# A nanobody against a DUF2203 family protein

The target, a DUF2203 family protein from Actinomycetota: MSEEHAFTVEEANGLIPELSRALVAIRDAHREILAGAQPFRRRAPTDGGGRQPDGYWEAMATLRRELEGLIGKGIVLRDAETGLIDFPSRRDDREVFLCWRLGEKQVGYWHGPESGFAGRRPL

The starting nanobody: QVQLVESGGGLVQAGGSLRLSCAASGLIEFPLYIGWFRQAPGKEREFVAAISYDGKTIYADSVKGRFTISRDNSKNTQYLQMNSLKPEDTAVYYCAAVLSRRPRSASYYAYWGQGTQVTVSS

This is the structural model for those sequences.
Amino acid sequence: MSEEHAFTVEEANGLIPELSRALVAIRDAHREILAGAQPFRRRAPTDGGGRQPDGYWEAMATLRRELEGLIGKGIVLRDAETGLIDFPSRRDDREVFLCWRLGEKQVGYWHGPESGFAGRRPL
Amino acid sequence: QVQLVESGGGLVQAGGSLRLSCAASGLIEFPLYIGWFRQAPGKEREFVAAISYDGKTIYADSVKGRFTISRDNSKNTQYLQMNSLKPEDTAVYYCAAVLSRRPRSASYYAYWGQGTQVTVSS
């Protein structure tokens, strides 16, 4: 029974279309949650089919569901707003992370466990 | 915006006690664990303790029996009670939140506080 999964670059790239959709949903839900955090600042639904009256709680449910999906795959969310994720991986028998951000066409970078996005290196 | 704010640090004599608090805002119901890490000068950040959303606790061997982590769900706050403090407990203590099943590994934590200094004098 494995509690950790080491991604290959090919495996991570195969997930990008699915993860792109998930990360957009996470970002949008996170923004809605922040916009609705003040109880007295609820916006009325737009007449043209805008947000549901209780969009805060629906956004919470969406965020939880999508985060649980990432967690279940062993993917680490670093920044919900930018869609930055890390895939646990191995390089020369060392634990590393493959680094990908929403909008990048493929996984092209890695970093060690002691660094992050700013210290990422090309594959 | 997710914020984790630590408080309760300070100077204490060996054998004394301190209680650290970690107040969370912005992602109150998402973290699988809220954890504490510490970093002494010139050393790597090390795991101290973590508590899951359902109350499961995990401790580093070096603090087991001396430190107790707890949570108050009504205040969205986690506490680290530190008893029988030793000079080697001197460090900056960080509260952090993880969205994975790896609560002991700092590299998996997504959100971090600014840290609070704990100094234990001999």

The target site combines a helical face (M60, L63, L67, I71), a strand (V76 to D79), and a nearby patch around P88, E95 and F97. The binder's CDR1 lies on the helix, while CDR3 reaches all three regions. Numbering is sequential along each chain.

All structures and binding effects here are computed, and however plausible, none has been measured. Each round modifies the reference, the best design so far, and is compared with it.

## The helical face and the strand

Round 1. Computationally, the binder carrying F30A and Y108N binds unfavorably compared with the reference, which stays. In CDR1, F30 rests on target M60, L63 and L67, while Y108 in CDR3 covers target V76, P88 and F97. The variant has no reliable pose, perhaps because both hydrophobic patches lose their aromatic partners.

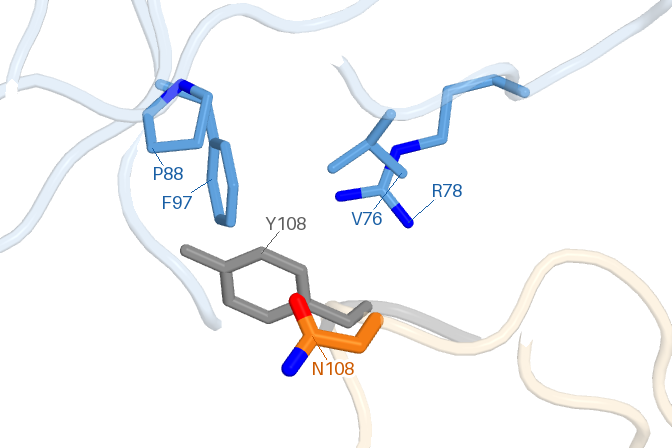
Y108N overlaid on the earlier pose near target V76, R78, P88 and F97, with the old side chain gray, the new one orange and target residues blue. Here and below, any dashes link polar atoms that lie close in one sampled model; the text goes by what most predictions agree on, which may be fewer bonds.

Round 2. The S105R and A110S variant is predicted to gain considerable affinity, and becomes the reference. In CDR3, S105 has no lasting contact, whereas R105 forms a salt bridge with target E95. A110 only grazes the strand, but S110 hydrogen-bonds to the backbone of target L77 and packs against target R78. Either substitution could supply the gain.

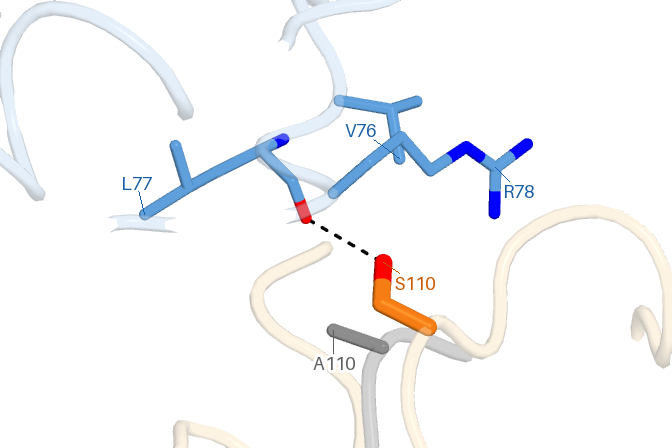
A110S beside target V76, L77 and R78.

Round 3. The CDR3 substitution S107Y is predicted to weaken binding and is dropped. Like serine, tyrosine makes a main-chain hydrogen bond to target R78 and touches target F97 and P113. It also packs against and hydrogen-bonds to target E114, so the contacts do not explain the loss.

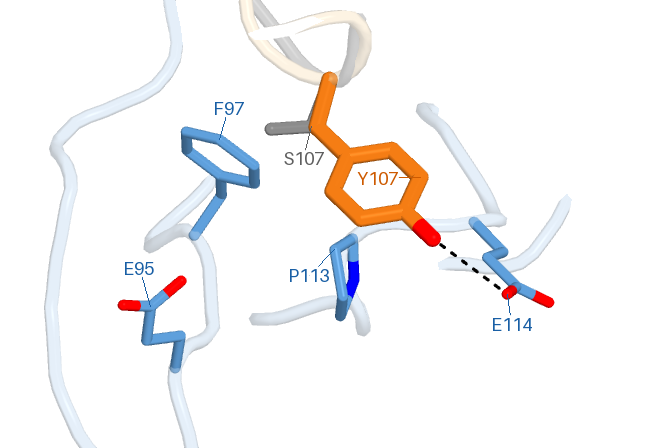
S107Y with target E95, F97, P113 and E114.

Round 4. The modelled interface after L99F is plausibly more stable, and this variant becomes the reference. Both side chains touch target L67 and L77, but the larger ring may fill the space between helix and strand better. Further along CDR3, Y108 and Y111 gain hydrogen bonds involving target R78, suggesting a better-seated loop.

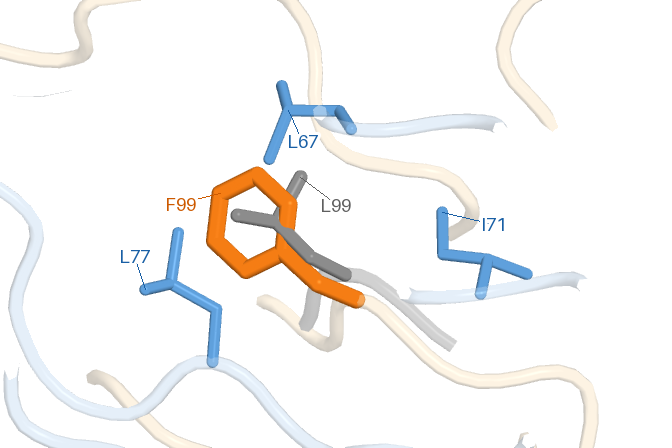
L99F among target L67, I71 and L77.

## Around target R78 and the flanking loops

Round 5. Computationally, the binder carrying Y53Q, Y108F, Y109W and Y111N binds much less favorably than the reference and is discarded. CDR2 position 53 loses its hydrogen bond to target E68. F108 keeps the hydrophobic packing, but positions 108 and 111 lose their bonds to target R78, while W109 retains its own. Binder S110 also trades the target L77 backbone for a bond to R78. Disturbed strand pairing is a likely cause.

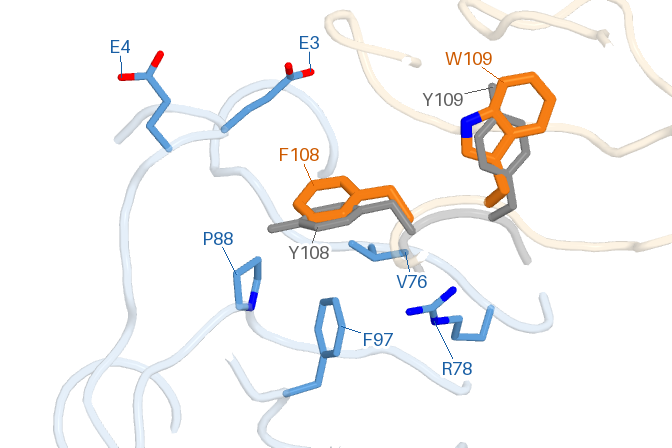
Y108F and Y109W with target E3, E4, V76, R78, P88 and F97.

Round 6. The E29N and Y111E variant is expected to lose much affinity, so the reference stands. CDR1 position 29 exchanges packing on target M60 for a hydrogen bond to target H30. Y111 bonds to the backbone of target R78, but E111 scarcely reaches that residue despite its complementary charge. Either change may be responsible.

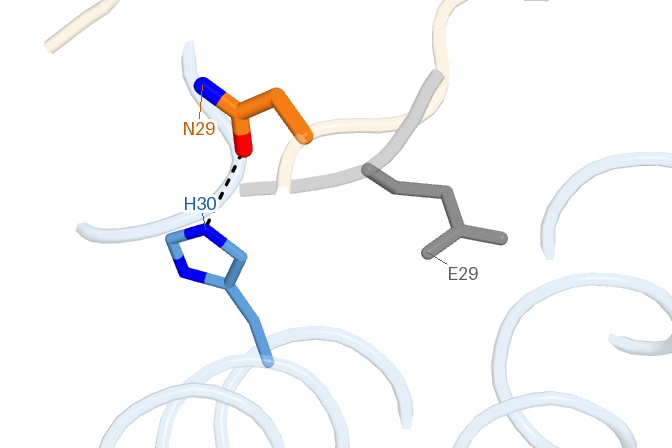
E29N near target H30, with the old binder overlaid on the new pose.

Round 7. The CDR3 substitutions R105Q and S110E are predicted to weaken binding sharply, and neither is kept. Glutamine cannot reproduce the salt bridges of R105 with target E4 and E95. Glutamate lacks the hydroxyl that S110 can offer the target L77 backbone. With no dependable pose for the variant, these explanations remain tentative.

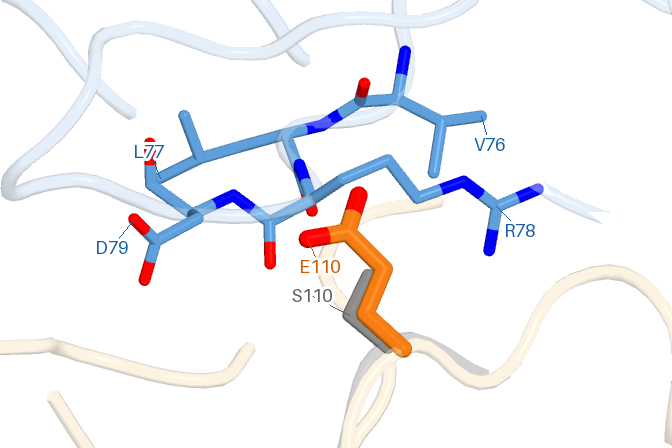
S110E overlaid on the earlier pose beside target V76, L77, R78 and D79.

Round 8. The modelled interface after R101F, R102Y, Y109F and S110D is plausibly far less stable, and the reference holds. In the reference CDR3, R101 leans on target I71, R102 meets target E3 and E4, and Y109 and S110 bond to the strand. The variant cannot be placed confidently. Removing positive charge and adding negative charge may be costly near these acidic target residues.

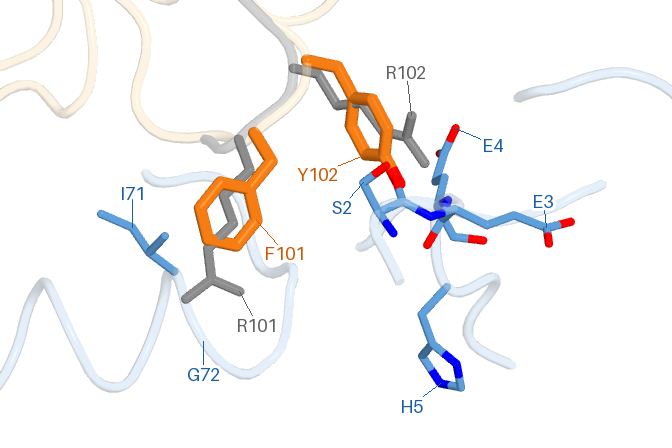
R101F and R102Y overlaid on the earlier pose near target E3, E4, I71 and G72.

## Along the helix and across to CDR3

Round 9. Computationally, the binder carrying L32A and Y53R binds favorably compared with the reference and replaces it. Position 53 turns its hydrogen bond with target E68 into a salt bridge, though it now sits near the like charge of target R64. CDR1 position 32 largely withdraws from target I71, which binder F99 now touches, and binder L27 gains target L63. The new charge pair, the repacking, or both may help.

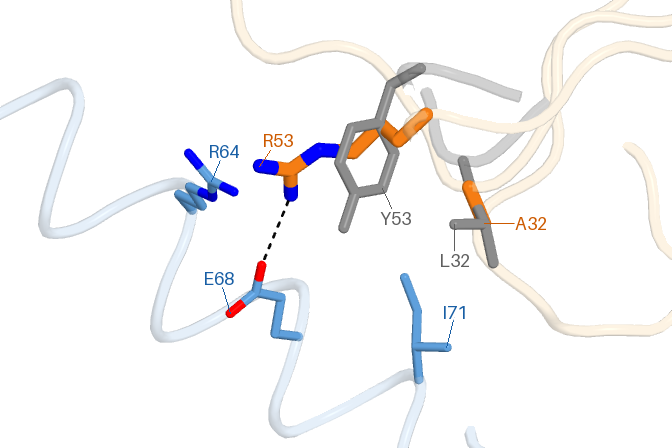
Y53R and L32A with target R64, E68 and I71.

Round 10. The R53N, F99N, Y108R and S110T variant is predicted to lose a great deal of affinity and is set aside. N53 gives up target E68, and N99 keeps target I71 but loses L67 and L77. R108 gains a salt bridge to target E95 while losing V76 and the main-chain bond to R78. T110 preserves serine's contacts. Lost hydrophobic packing probably contributes.

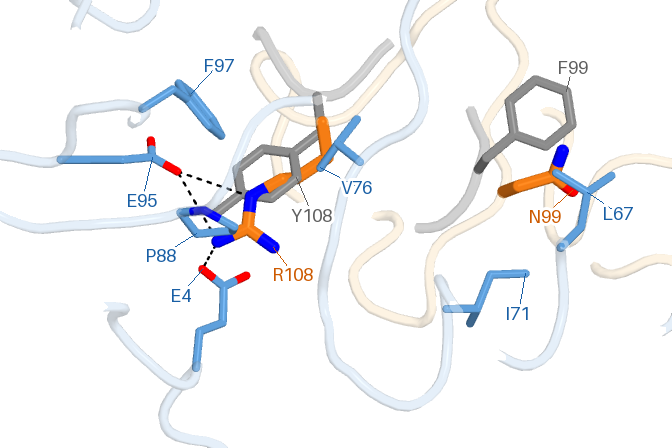
Y108R and F99N with target E4, L67, I71, V76, P88, E95 and F97.

Round 11. The CDR3 substitution S110D is predicted to weaken binding greatly, so serine stays. Aspartate forms a salt bridge with target R78 but gives up the packing there and the hydrogen bond to the target L77 backbone. Binder L27 also loses target H30 and L63. A charged carboxylate cannot donate a hydrogen bond, and the salt bridge apparently does not compensate.

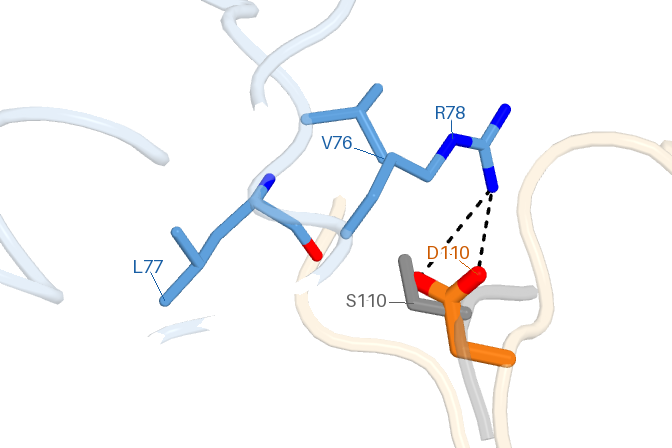
S110D beside target V76, L77 and R78.

Round 12. The modelled interface after E29R and Y109E is plausibly much less stable, and the reference is retained. Binder E29 only brushes target M60, while Y109 bonds through its main chain to target R78. Glutamate could in principle keep that bond, but no trustworthy pose emerges and the cause is unclear.

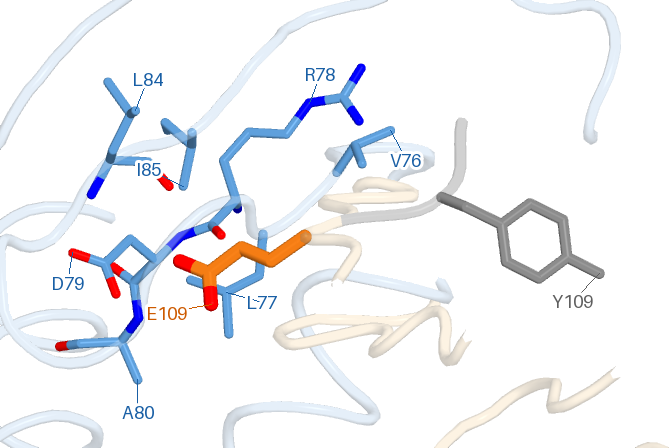
Y109E overlaid on the earlier pose near target L77, R78, D79, A80 and I85.

## CDR1 and the length of CDR3

Round 13. Computationally, the binder carrying L27N and S110T binds unfavorably compared with the reference, which stays. CDR1 position 27 moves from target H30 and L63 to L34. T110 keeps serine's contacts, but binder F99 loses target L77. The polar residue at 27 or threonine's extra methyl could be unsettling the packing.

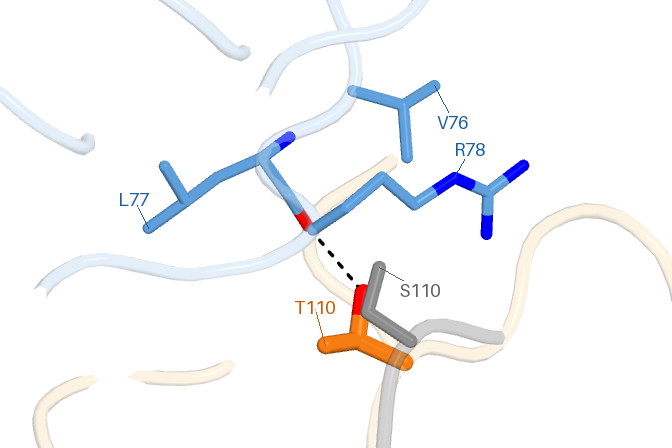
S110T beside target V76, L77 and R78.

Round 14. The I28L, E29I, R105S and A106E variant is predicted to gain affinity, and becomes the reference. None of the new side chains holds a steady target contact. Reverting position 105 removes its salt bridge to target E95, but binder R102 takes over that partner. Binder L27 gains target A80, and A32 settles on target I71. The benefit seems indirect, perhaps through loop shape.

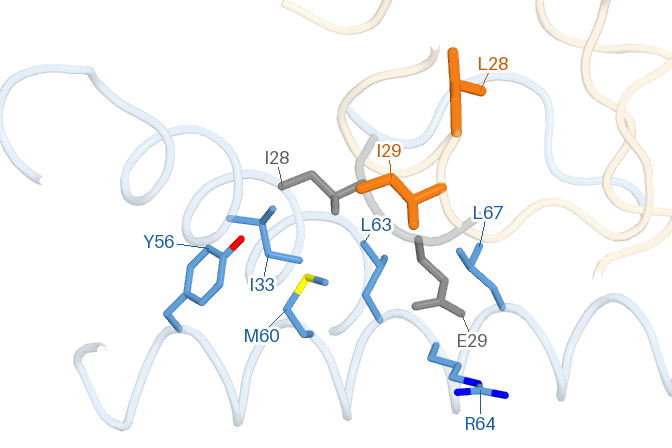
E29I and I28L with target Y56, M60, L63, R64 and L67.

Round 15. The CDR3 substitutions S100M and Y108R are predicted to weaken binding and are dropped. S100 hardly meets the target, whereas M100 reaches target E3 and G74. R108 keeps target F97 but loses V76, P88 and the bond to R78. It pairs with target E95 as binder R102 lets go, so aromatic packing may be sacrificed merely to relocate a salt bridge.

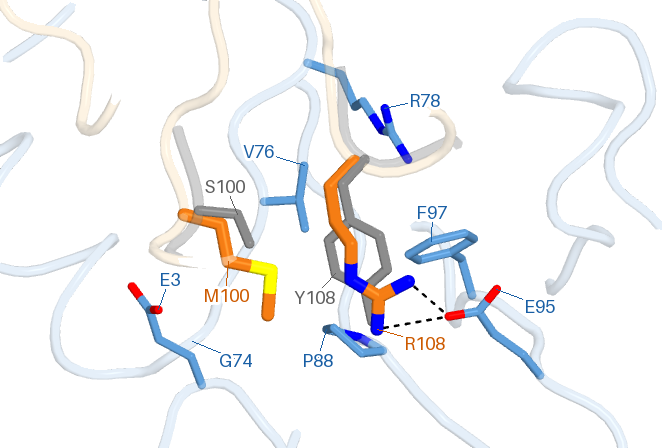
Y108R and S100M with target E3, G74, V76, R78, P88, E95 and F97.

Round 16. The modelled interface after F99V is plausibly far less stable, so phenylalanine stays. Valine still touches target L67, I71 and L77. However, binder R102 loses target E95, and Y108 and Y111 lose contacts with target R78. As in round 4, bulk at position 99 appears to support the rest of CDR3.

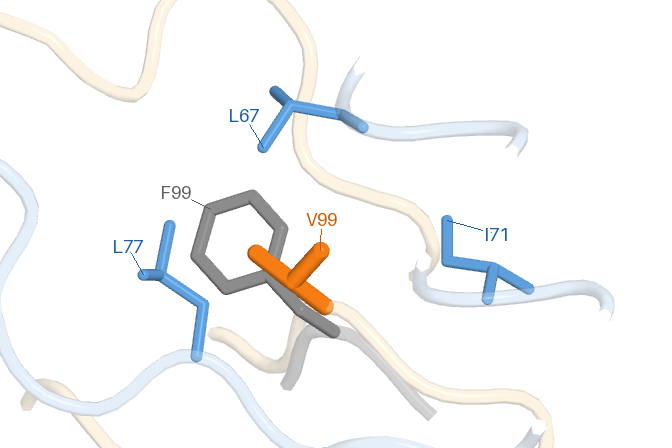
F99V among target L67, I71 and L77.

## The resulting interface

The best design comes from round 14: QVQLVESGGGLVQAGGSLRLSCAASGLLIFPAYIGWFRQAPGKEREFVAAISRDGKTIYADSVKGRFTISRDNSKNTQYLQMNSLKPEDTAVYYCAAVFSRRPRSESYYSYWGQGTQVTVSS

It carries I28L, E29I, L32A, Y53R, L99F, A106E and A110S. It has a confidently modelled interface and is predicted to bind far better than the starting nanobody.

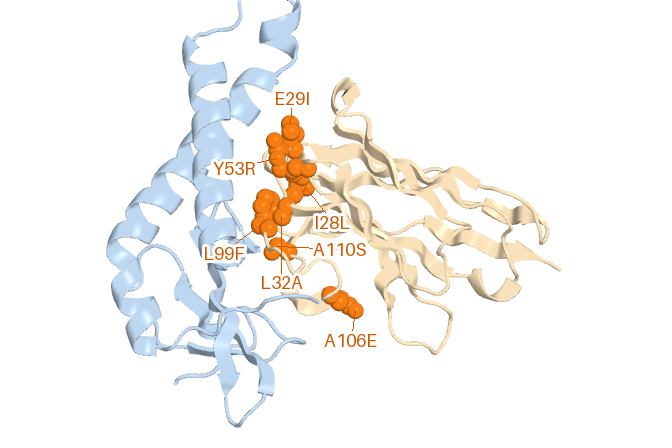
The final complex, with the target pale blue, the binder pale orange and side chains that differ from the start as orange spheres.

## What this target wants

The predictions favor a large aromatic residue at binder position 99, against target L67, I71 and L77, where phenylalanine outperforms both leucine and valine. They also favor keeping F30 on the helix and Y108 over target V76, P88 and F97, although those positions change only alongside others.

Binder residues 107 to 111 carry the hydrogen bonds along the target strand. Here the predictions favor serine over tyrosine at 107, retained tyrosines at 109 and 111, and a small hydroxyl at 110 for the target L77 backbone. An arginine at 102 or 105 can pair with target E95. A32 with R53 is favored as a pair, though the salt bridge to target E68 does not persist in the final model.

The changes to avoid, by these predictions, are shrinking position 99, making the hydrophobic contacts polar, and placing acidic residues at 109 to 111 simply because target R78 is close.